Designing a minibinder for a Thioalkalivibrio cupin

The target is a cupin from Thioalkalivibrio, with this sequence: MRVITQNEHEFHPMGSDSDLEVCMVREAENGGISGFIRIRKGATLPRHRHIDAEETYMIKGRMDLGDGRIAQAGDYLVMDPDEVHEMVAMEDSLFFVTAHKGVEWL

The starting binder has this sequence: MFEEAKRFAARVKDRKERRELYYLIMDLQYLAAKMRRKAEEGDPDGFEEARREYEATYRELIELIEEVRREEAQ

Co-folded model of the target and the binder:
């Protein structure tokens, strides 16, 4: 069993975009990752394709999913392989993702 | 290049180094896509900024790979 405590979380800007940050907590040999995504109100998680399934749990905030649906705190999402979308933060948001093989940014 | 870098990173035993490799690879992929978006948007300042970040991140990746390989050869 391995425990990564809240005090050990280190958020890293995506590229140098301070509005979109990631905190990796698991790296898998096949390129899969688990981590937290922190995104500021109004910022976009840019268009991307899921290489394999991805599970997301909304911890805080509200995300526009691009298809008329809104994800908010407490919601669970699963993305299928090859699914393409973008998401927009309607509020400052935080969610946890487990990506089996990651994404391809478009 | 990204697939080869990913395979290399996945085999690295030191968790801190492996995680840093994963972050650098992720940043390069994100920045490459950002350059394409900026070109499509007709934003030359945004394109040039992303390009500079990409090049700096690429240098960091190569340096870390070389450091890890040197450590593994000892």
């Amino acid at each position: 069993m391995r425990v990564i405590t809240q005090n050990e979380h280190e958020f890293h800007p995506m590229g140098s975009d301070s509005d979109l940050e990631v905190c990796m907590v698991r790296e898998a040999e096949n390129g899969g990752i688990s981590g937290f995504i922190r995104i500021r109100k109004g910022a976009t998680l840019p268009r991307h394709r899921h290489i394999d399934a991805e599970e997301t749990y909304m911890i805080k905030g509200r995300m526009d999913l691009g298809d008329g649906r809104i994800a908010q705190a407490g919601d669970y999402l699963v993305m299928d392989p090859d699914e393409v979308h973008e998401m927009v933060a309607m509020e400052d948001s935080l969610f946890f993702v487990t990506a089996h093989k990651g994404v391809e940014w478009l | 290049m990204f697939e080869e870098a990913k395979r290399f990173a996945a085999r690295v035993k030191d968790r801190k180094e492996r995680r840093e490799l994963y972050y650098l690879i992720m940043d390069l992929q994100y920045l490459a896509a950002k350059m394409r978006r900026k070109a499509e948007e007709g934003d030359p300042d945004g394109f040039e900024e992303a390009r500079r970040e990409y090049e700096a991140t690429y240098r960091e990746l190569i340096e870390l790979i070389e450091e890890v390989r040197r450590e593994e050869a000892q």

Every structure and outcome here is a computed prediction, and none comes from a measurement.

What verdict would you give the binder changes Y23→A and R37→M for binding the target?

Prediction: Unfavourable; modelled binding goes down. Y23, on the binder's second helix, lies against target H12, V22 and M24 and hydrogen-bonds to the M24 backbone. Alanine only grazes M24. Further along that helix, methionine gives up R37's contact with target P46. Losing the large ring is a plausible cause, though the changes come together. The starting design remains the current lead.

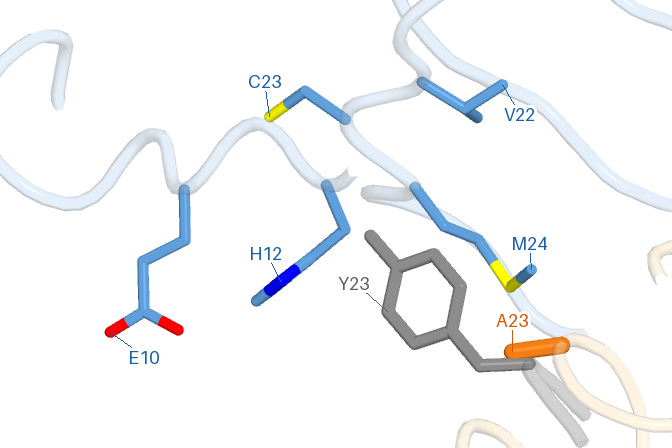
Y23→A beside target H12, V22 and M24, with the old side chain gray, the new one orange and target residues blue. Each close-up shows one of several predicted models, with close polar atoms joined by dashes; a bond that most other predictions lack is treated as absent in the text.

Could you estimate whether Y22→T, L31→Y and A33→F together strengthen, weaken or preserve binding?

Prediction: They preserve it, by this estimate. All are on the second helix. Threonine still touches target M24 and E27 but loses I33 and the hydrogen bond to the A28 backbone. Y31 meets target G15 as leucine does, while F33 reaches beyond target W105 to P46 and L106. Gains and losses may cancel, and the current lead stays.

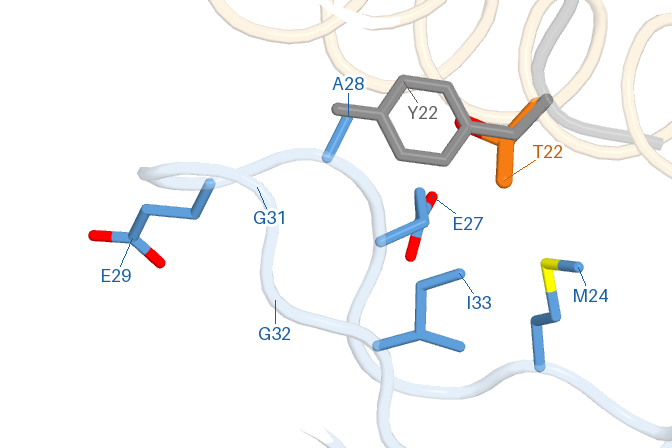
Y22→T with target M24, E27, A28 and I33.

Compare the E53→L candidate with the current lead: which is expected to bind more tightly?

Prediction: The E53→L candidate. On the binder's third helix, a hydrogen bond to target S16 gives way to simple packing against that serine. Binder D27 gains contact with target H12, although binder K34 loses its salt bridge to target D17. Perhaps an uncharged side chain sits more easily than glutamate beside a loop carrying the acidic D17. The current lead now includes L53.

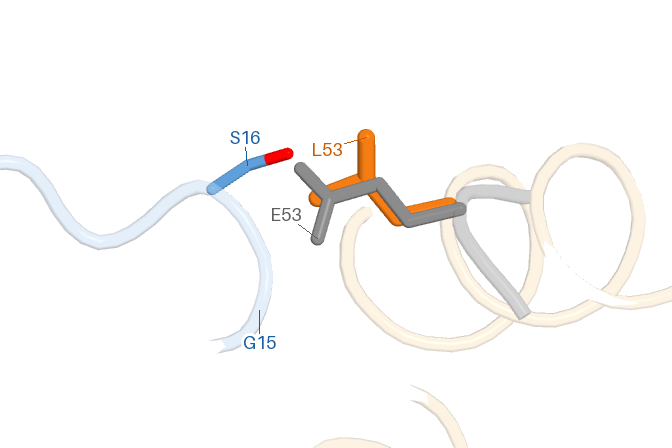
E53→L next to target G15 and S16.

Are Y30→F, R36→Y and L53→M together predicted to strengthen or weaken binding?

Prediction: To weaken it. Phenylalanine at 30, on the second helix, keeps target M14, L20, P46 and W105 but loses G15 and, lacking a hydroxyl, the hydrogen bond to D17. Y36 gives up arginine's light touch on target W105, and M53 still meets target S16. This candidate cannot tell us which change is responsible, and none is kept.

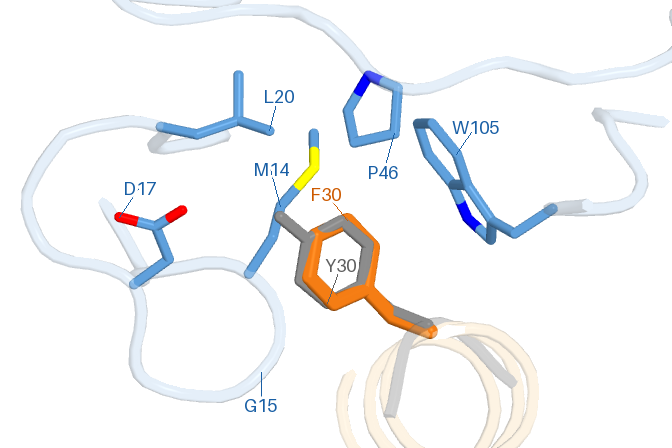
Y30→F among target M14, D17, L20, P46 and W105.

How does the combination of Y22→F, Y30→F and A33→G compare with the current lead?

Prediction: It probably matches it. F22 trades the hydrogen bond to target A28 for contact with G31 and I33. F30 again loses target G15 and D17 while holding its nonpolar neighbours, and glycine at 33 only brushes target W105 and L106, where alanine rests on W105. This group tolerates losing both hydroxyls, but the current lead is unchanged.

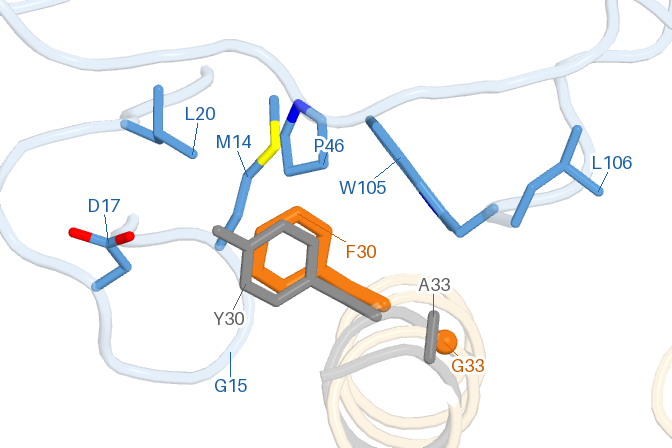
Y30→F and A33→G near target M14, D17, L20, P46, W105 and L106.

Do A10→L, Y22→F and R69→E make the modelled complex less stable?

Prediction: No, it becomes more stable. Leucine on the first helix offers target E29 a larger side chain than alanine does. F22 again exchanges the bond to target A28 for G31 and I33, and position 69 lies away from the target. Binder K6 now hydrogen-bonds to the target's G31 backbone, and binder R18 forms a salt bridge with target E27. This end of the interface seems to fit better, though the credit cannot be divided here. All three changes join the current lead.

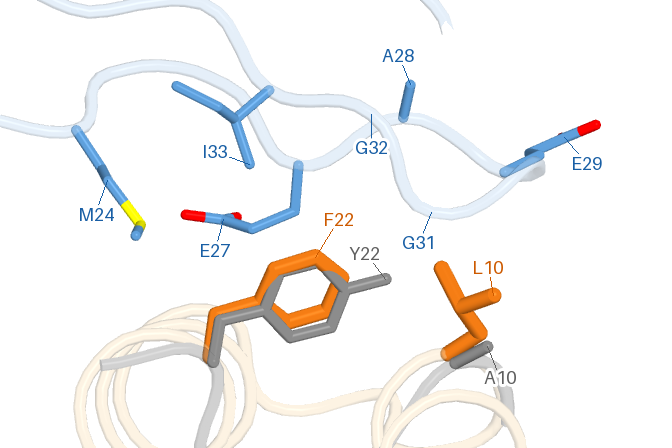
Y22→F and A10→L with target M24, E27, A28, E29, G31 and I33.

What is your verdict on Y30→R?

Prediction: Strongly unfavourable; modelled binding falls sharply. Y30 sits among target M14, G15, L20, P46 and W105 and hydrogen-bonds to D17. With arginine, the binder cannot be placed reliably on the target, so there are no new contacts to read. Arginine could in principle pair with D17, but a flexible, charged chain probably replaces a ring poorly in this largely nonpolar pocket. Y30 stays.

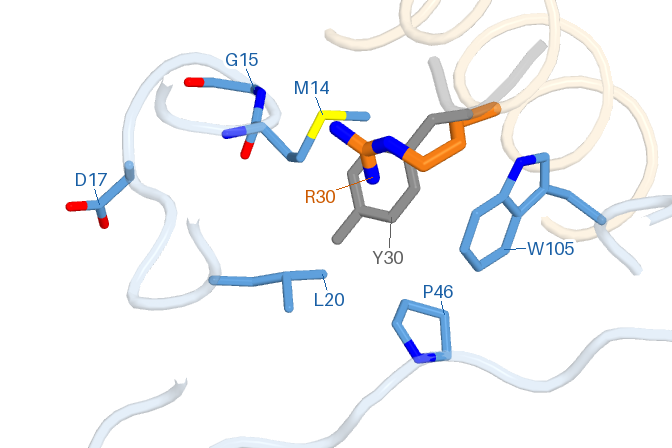
Y30→R with target M14, D17, L20, P46 and W105.

By your best estimate, does F47→Y strengthen, weaken or preserve binding?

Prediction: It preserves it. Position 47 is on the third helix, and neither ring makes lasting contact with the target, so the added hydroxyl has no partner there. The current lead stands.

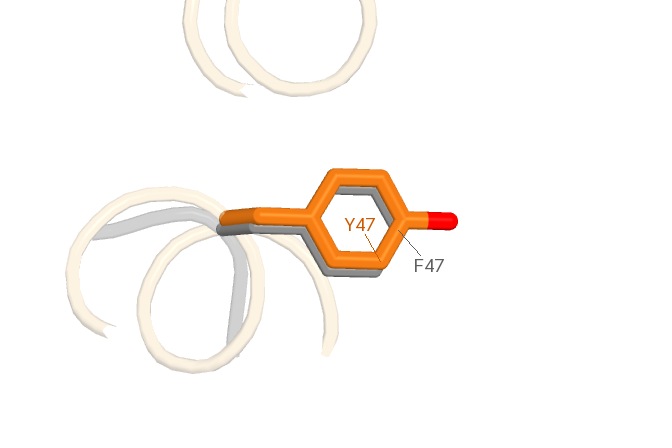
F47→Y, with no target residue near enough to draw.

Which should bind more tightly, the current lead or a candidate with both A33→G and F47→Y?

Prediction: The candidate. Glycine replaces alanine's contact with target W105 by a faint touch on W105 and L106, Y47 stays clear of the target, and binder D27 loses its hold on target H12. These contacts do not explain the gain. Since F47→Y alone is neutral, glycine or the pairing probably matters, although glycine also appeared in an earlier neutral group. Both changes enter the current lead.

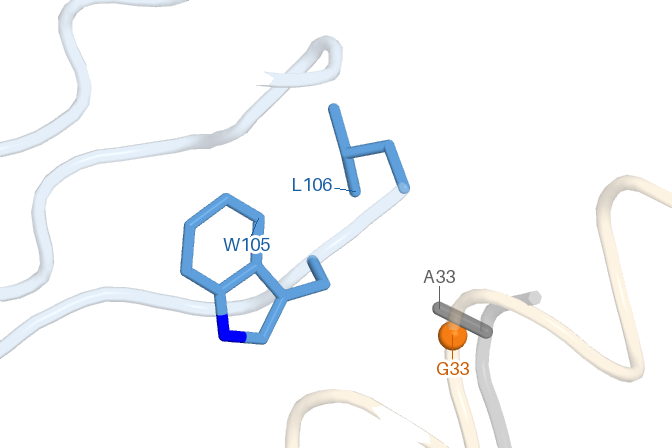
A33→G beside target W105 and L106.

Is E20→A predicted to strengthen or weaken binding?

Prediction: Neither; predicted binding stays about the same. Although position 20 is on the second helix, neither glutamate nor alanine engages the target. Binder Y23 gains a hydrogen bond to the target's V22 backbone without evident benefit, and the current lead keeps E20.

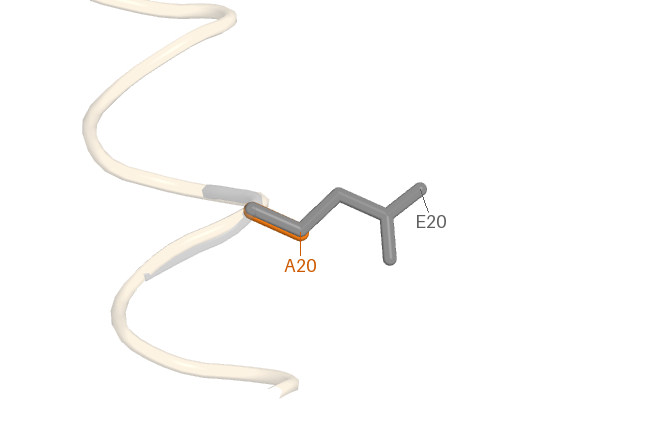
E20→A, with no target residue within drawing range.

How would you rate L10→T, R37→H and L53→R together against the current lead?

Prediction: They probably underperform it. Threonine still touches target E29, but histidine loses R37's contacts with target P46 and L106. R53 hydrogen-bonds to target S16, which leucine only skims in this lead, while binder Y30 and K34 lose contacts around target D17. As with glutamate at 53, a bond to S16 is no guarantee of a better design. The cause is not isolated, and the changes are dropped.

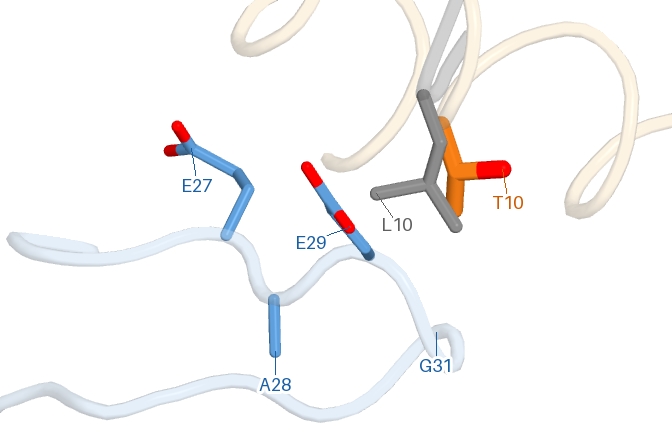
L10→T near target E27, A28, E29 and G31.

Does Y30→F on its own make the modelled association less stable?

Prediction: No, stability is about the same. The ring keeps target M14, L20, P46 and W105 while letting go of G15 and D17. Binder K34 also loses target D17, and binder Y23 and D27 gain hydrogen bonds to target V22 and H12. Set beside the arginine result, this suggests that the ring matters much more than its hydroxyl. The current lead retains tyrosine.

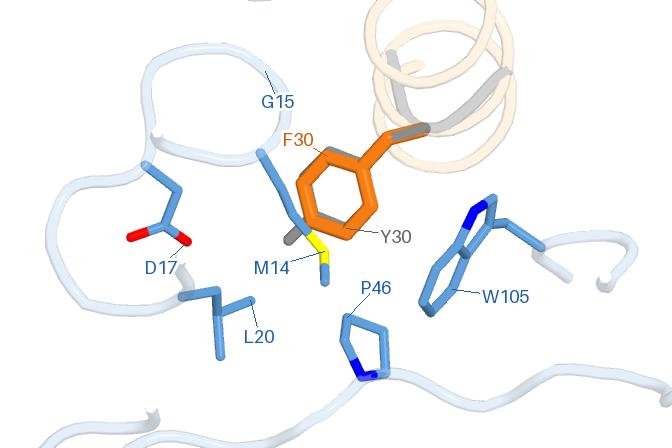
Y30→F surrounded by target M14, G15, D17, L20, P46 and W105.

What verdict does R51→K deserve?

Prediction: Neutral; computed binding is flat. This third-helix change preserves the positive charge, and neither side chain holds on to the target. The current lead is unaltered.

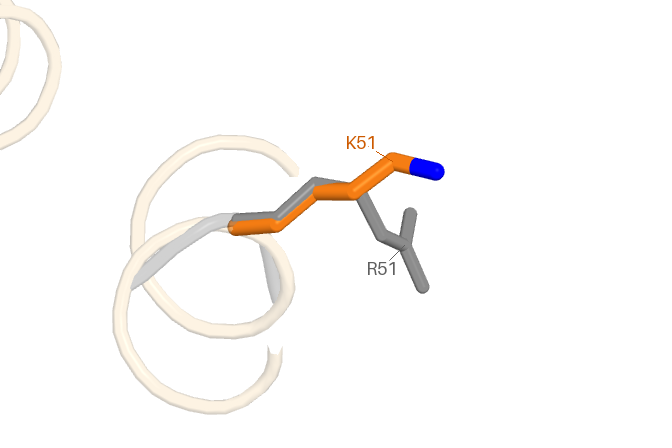
R51→K, with no target residue close enough to show.

Would you expect F22→Y to strengthen, weaken or preserve binding?

Prediction: It weakens it, by this estimate. Tyrosine keeps phenylalanine's contacts with target M24, E27, G31 and I33 and restores the hydrogen bond to the A28 backbone, but binder K6 loses its bond to target G31. The hydroxyl may cost more to bury than it repays, or may disturb the neighbouring fit. This isolated reversal supports a role for F22 in the earlier gain, and phenylalanine stays.

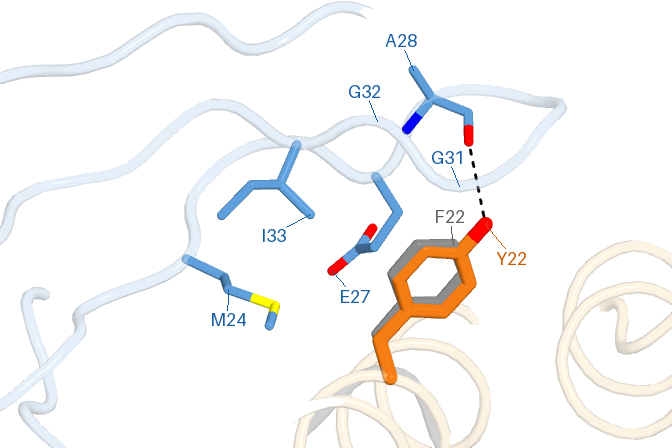
F22→Y with target M24, E27, A28, G31 and I33.

Between the R19→L candidate and the current lead, which is modelled to bind more tightly?

Prediction: The current lead, which is retained. R19, on the second helix, lies along a target strand, hydrogen-bonding to the backbone of M24 and V25 and forming a salt bridge with E27. Leucine can do neither and only grazes M24 and E27. Binder K6 and F22 also lose their links to target G31 and I33, respectively. Arginine's polar bonds apparently outweigh any repulsion from nearby target R2.

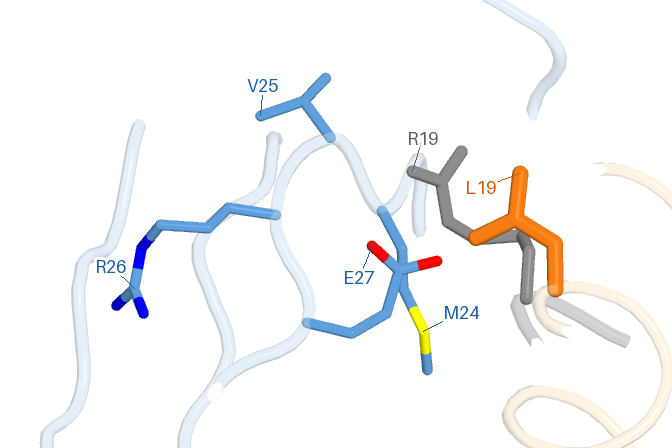
R19→L alongside target M24, V25, R26 and E27.

Are K13→R, P44→R and A73→P predicted to strengthen or weaken binding?

Prediction: Neither; it stays about level. Position 13 lies in a binder loop and the others on the third helix. None engages the target before or after, which probably explains the indifference. The current lead carries on without them.

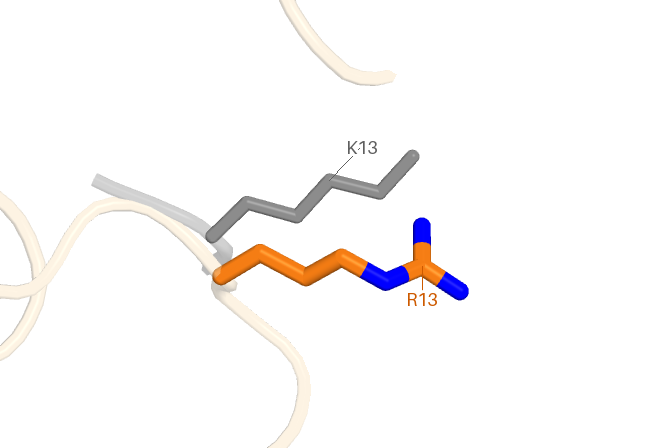
K13→R, with no target residue near enough to appear.

How do Y23→D, K34→F and R36→P together fare against the current lead?

Prediction: They probably underperform it by a wide margin. Aspartate only brushes target H12 and M24, giving up tyrosine's packing and its bond to the M24 backbone. F34 loses the salt bridge to target D17, and P36 loses the hydrogen bond to the target's W105 backbone. Proline may also distort the second helix, which carries most of the interface. Any of these could contribute, and none is kept.

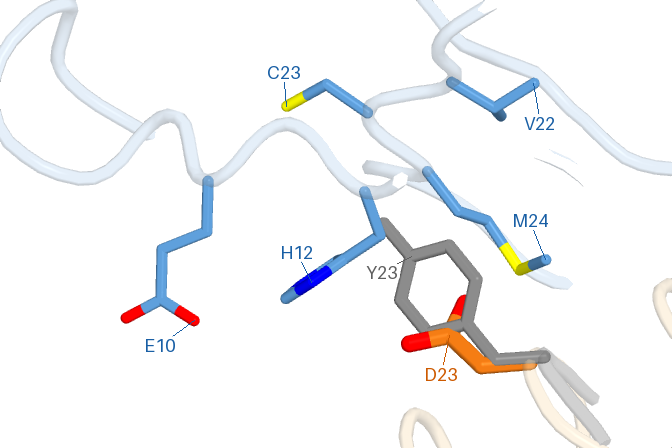
Y23→D beside target H12, V22 and M24.

Does R52→G make the modelled complex less stable?

Prediction: No, stability is about the same. Neither residue at this third-helix position has a lasting target contact. Glycine can loosen a helix, but no cost shows in predicted binding, and the current lead keeps R52.

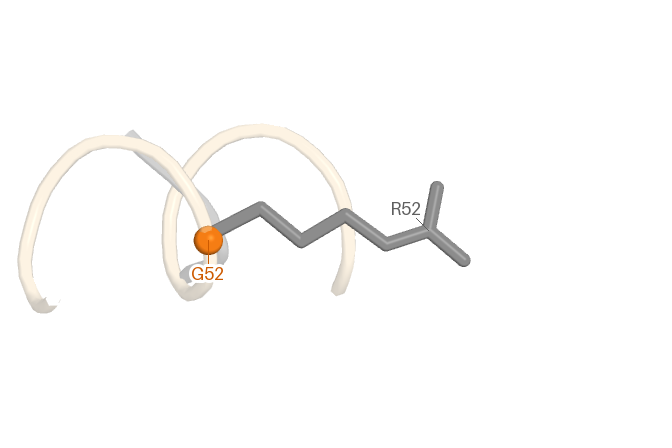
R52→G, with no target residue close enough to draw.

The best design overall carries A10→L, Y22→F, A33→G, F47→Y, E53→L and R69→E. It is predicted to bind far better than the start, with a confidently modelled interface. Its sequence is: MFEEAKRFALRVKDRKERRELFYLIMDLQYLAGKMRRKAEEGDPDGYEEARRLYEATYRELIELIEEVEREEAQ

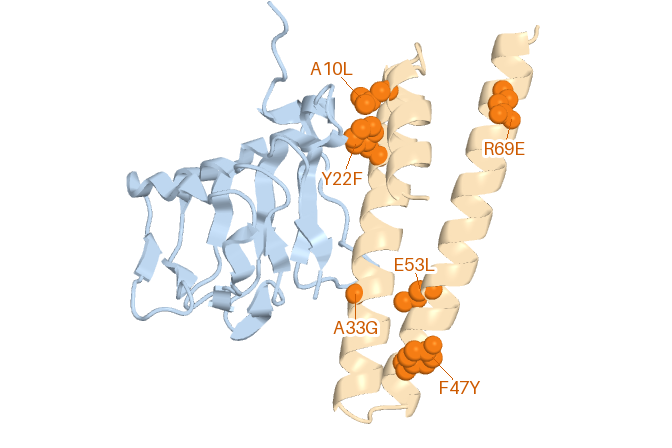
The whole final complex, with the target pale blue, the binder pale orange and side chains that differ from the start as orange spheres.

What, then, does this target want? The predictions favour a helix presenting aromatic rings to its nonpolar patches. Binder position 30 needs a ring, tyrosine or phenylalanine, among target M14, L20, P46 and W105. At 22, phenylalanine is preferred to tyrosine against target M24, G31 and I33. Tyrosine at 23 appears worth keeping against target H12, V22 and M24, though it is only ever replaced alongside other changes. Binder M26 adds packing on target M14, V22 and M24.

Around these rings, the predictions favour arginine at 19 to bond with the target's strand backbone and E27, and leucine over glutamate at 53. Binder K6, R18, K34, R36 and R37 supply further contacts, and L10 and G33 belong to improved combinations, but none of these is tested alone.

The predictions argue against arginine at 30 and leucine at 19 and, less directly, against small side chains at 23 or proline within the binding helix. Changes confined to positions away from the target make little predicted difference, and an extra hydrogen bond is not in itself a sign of a better design.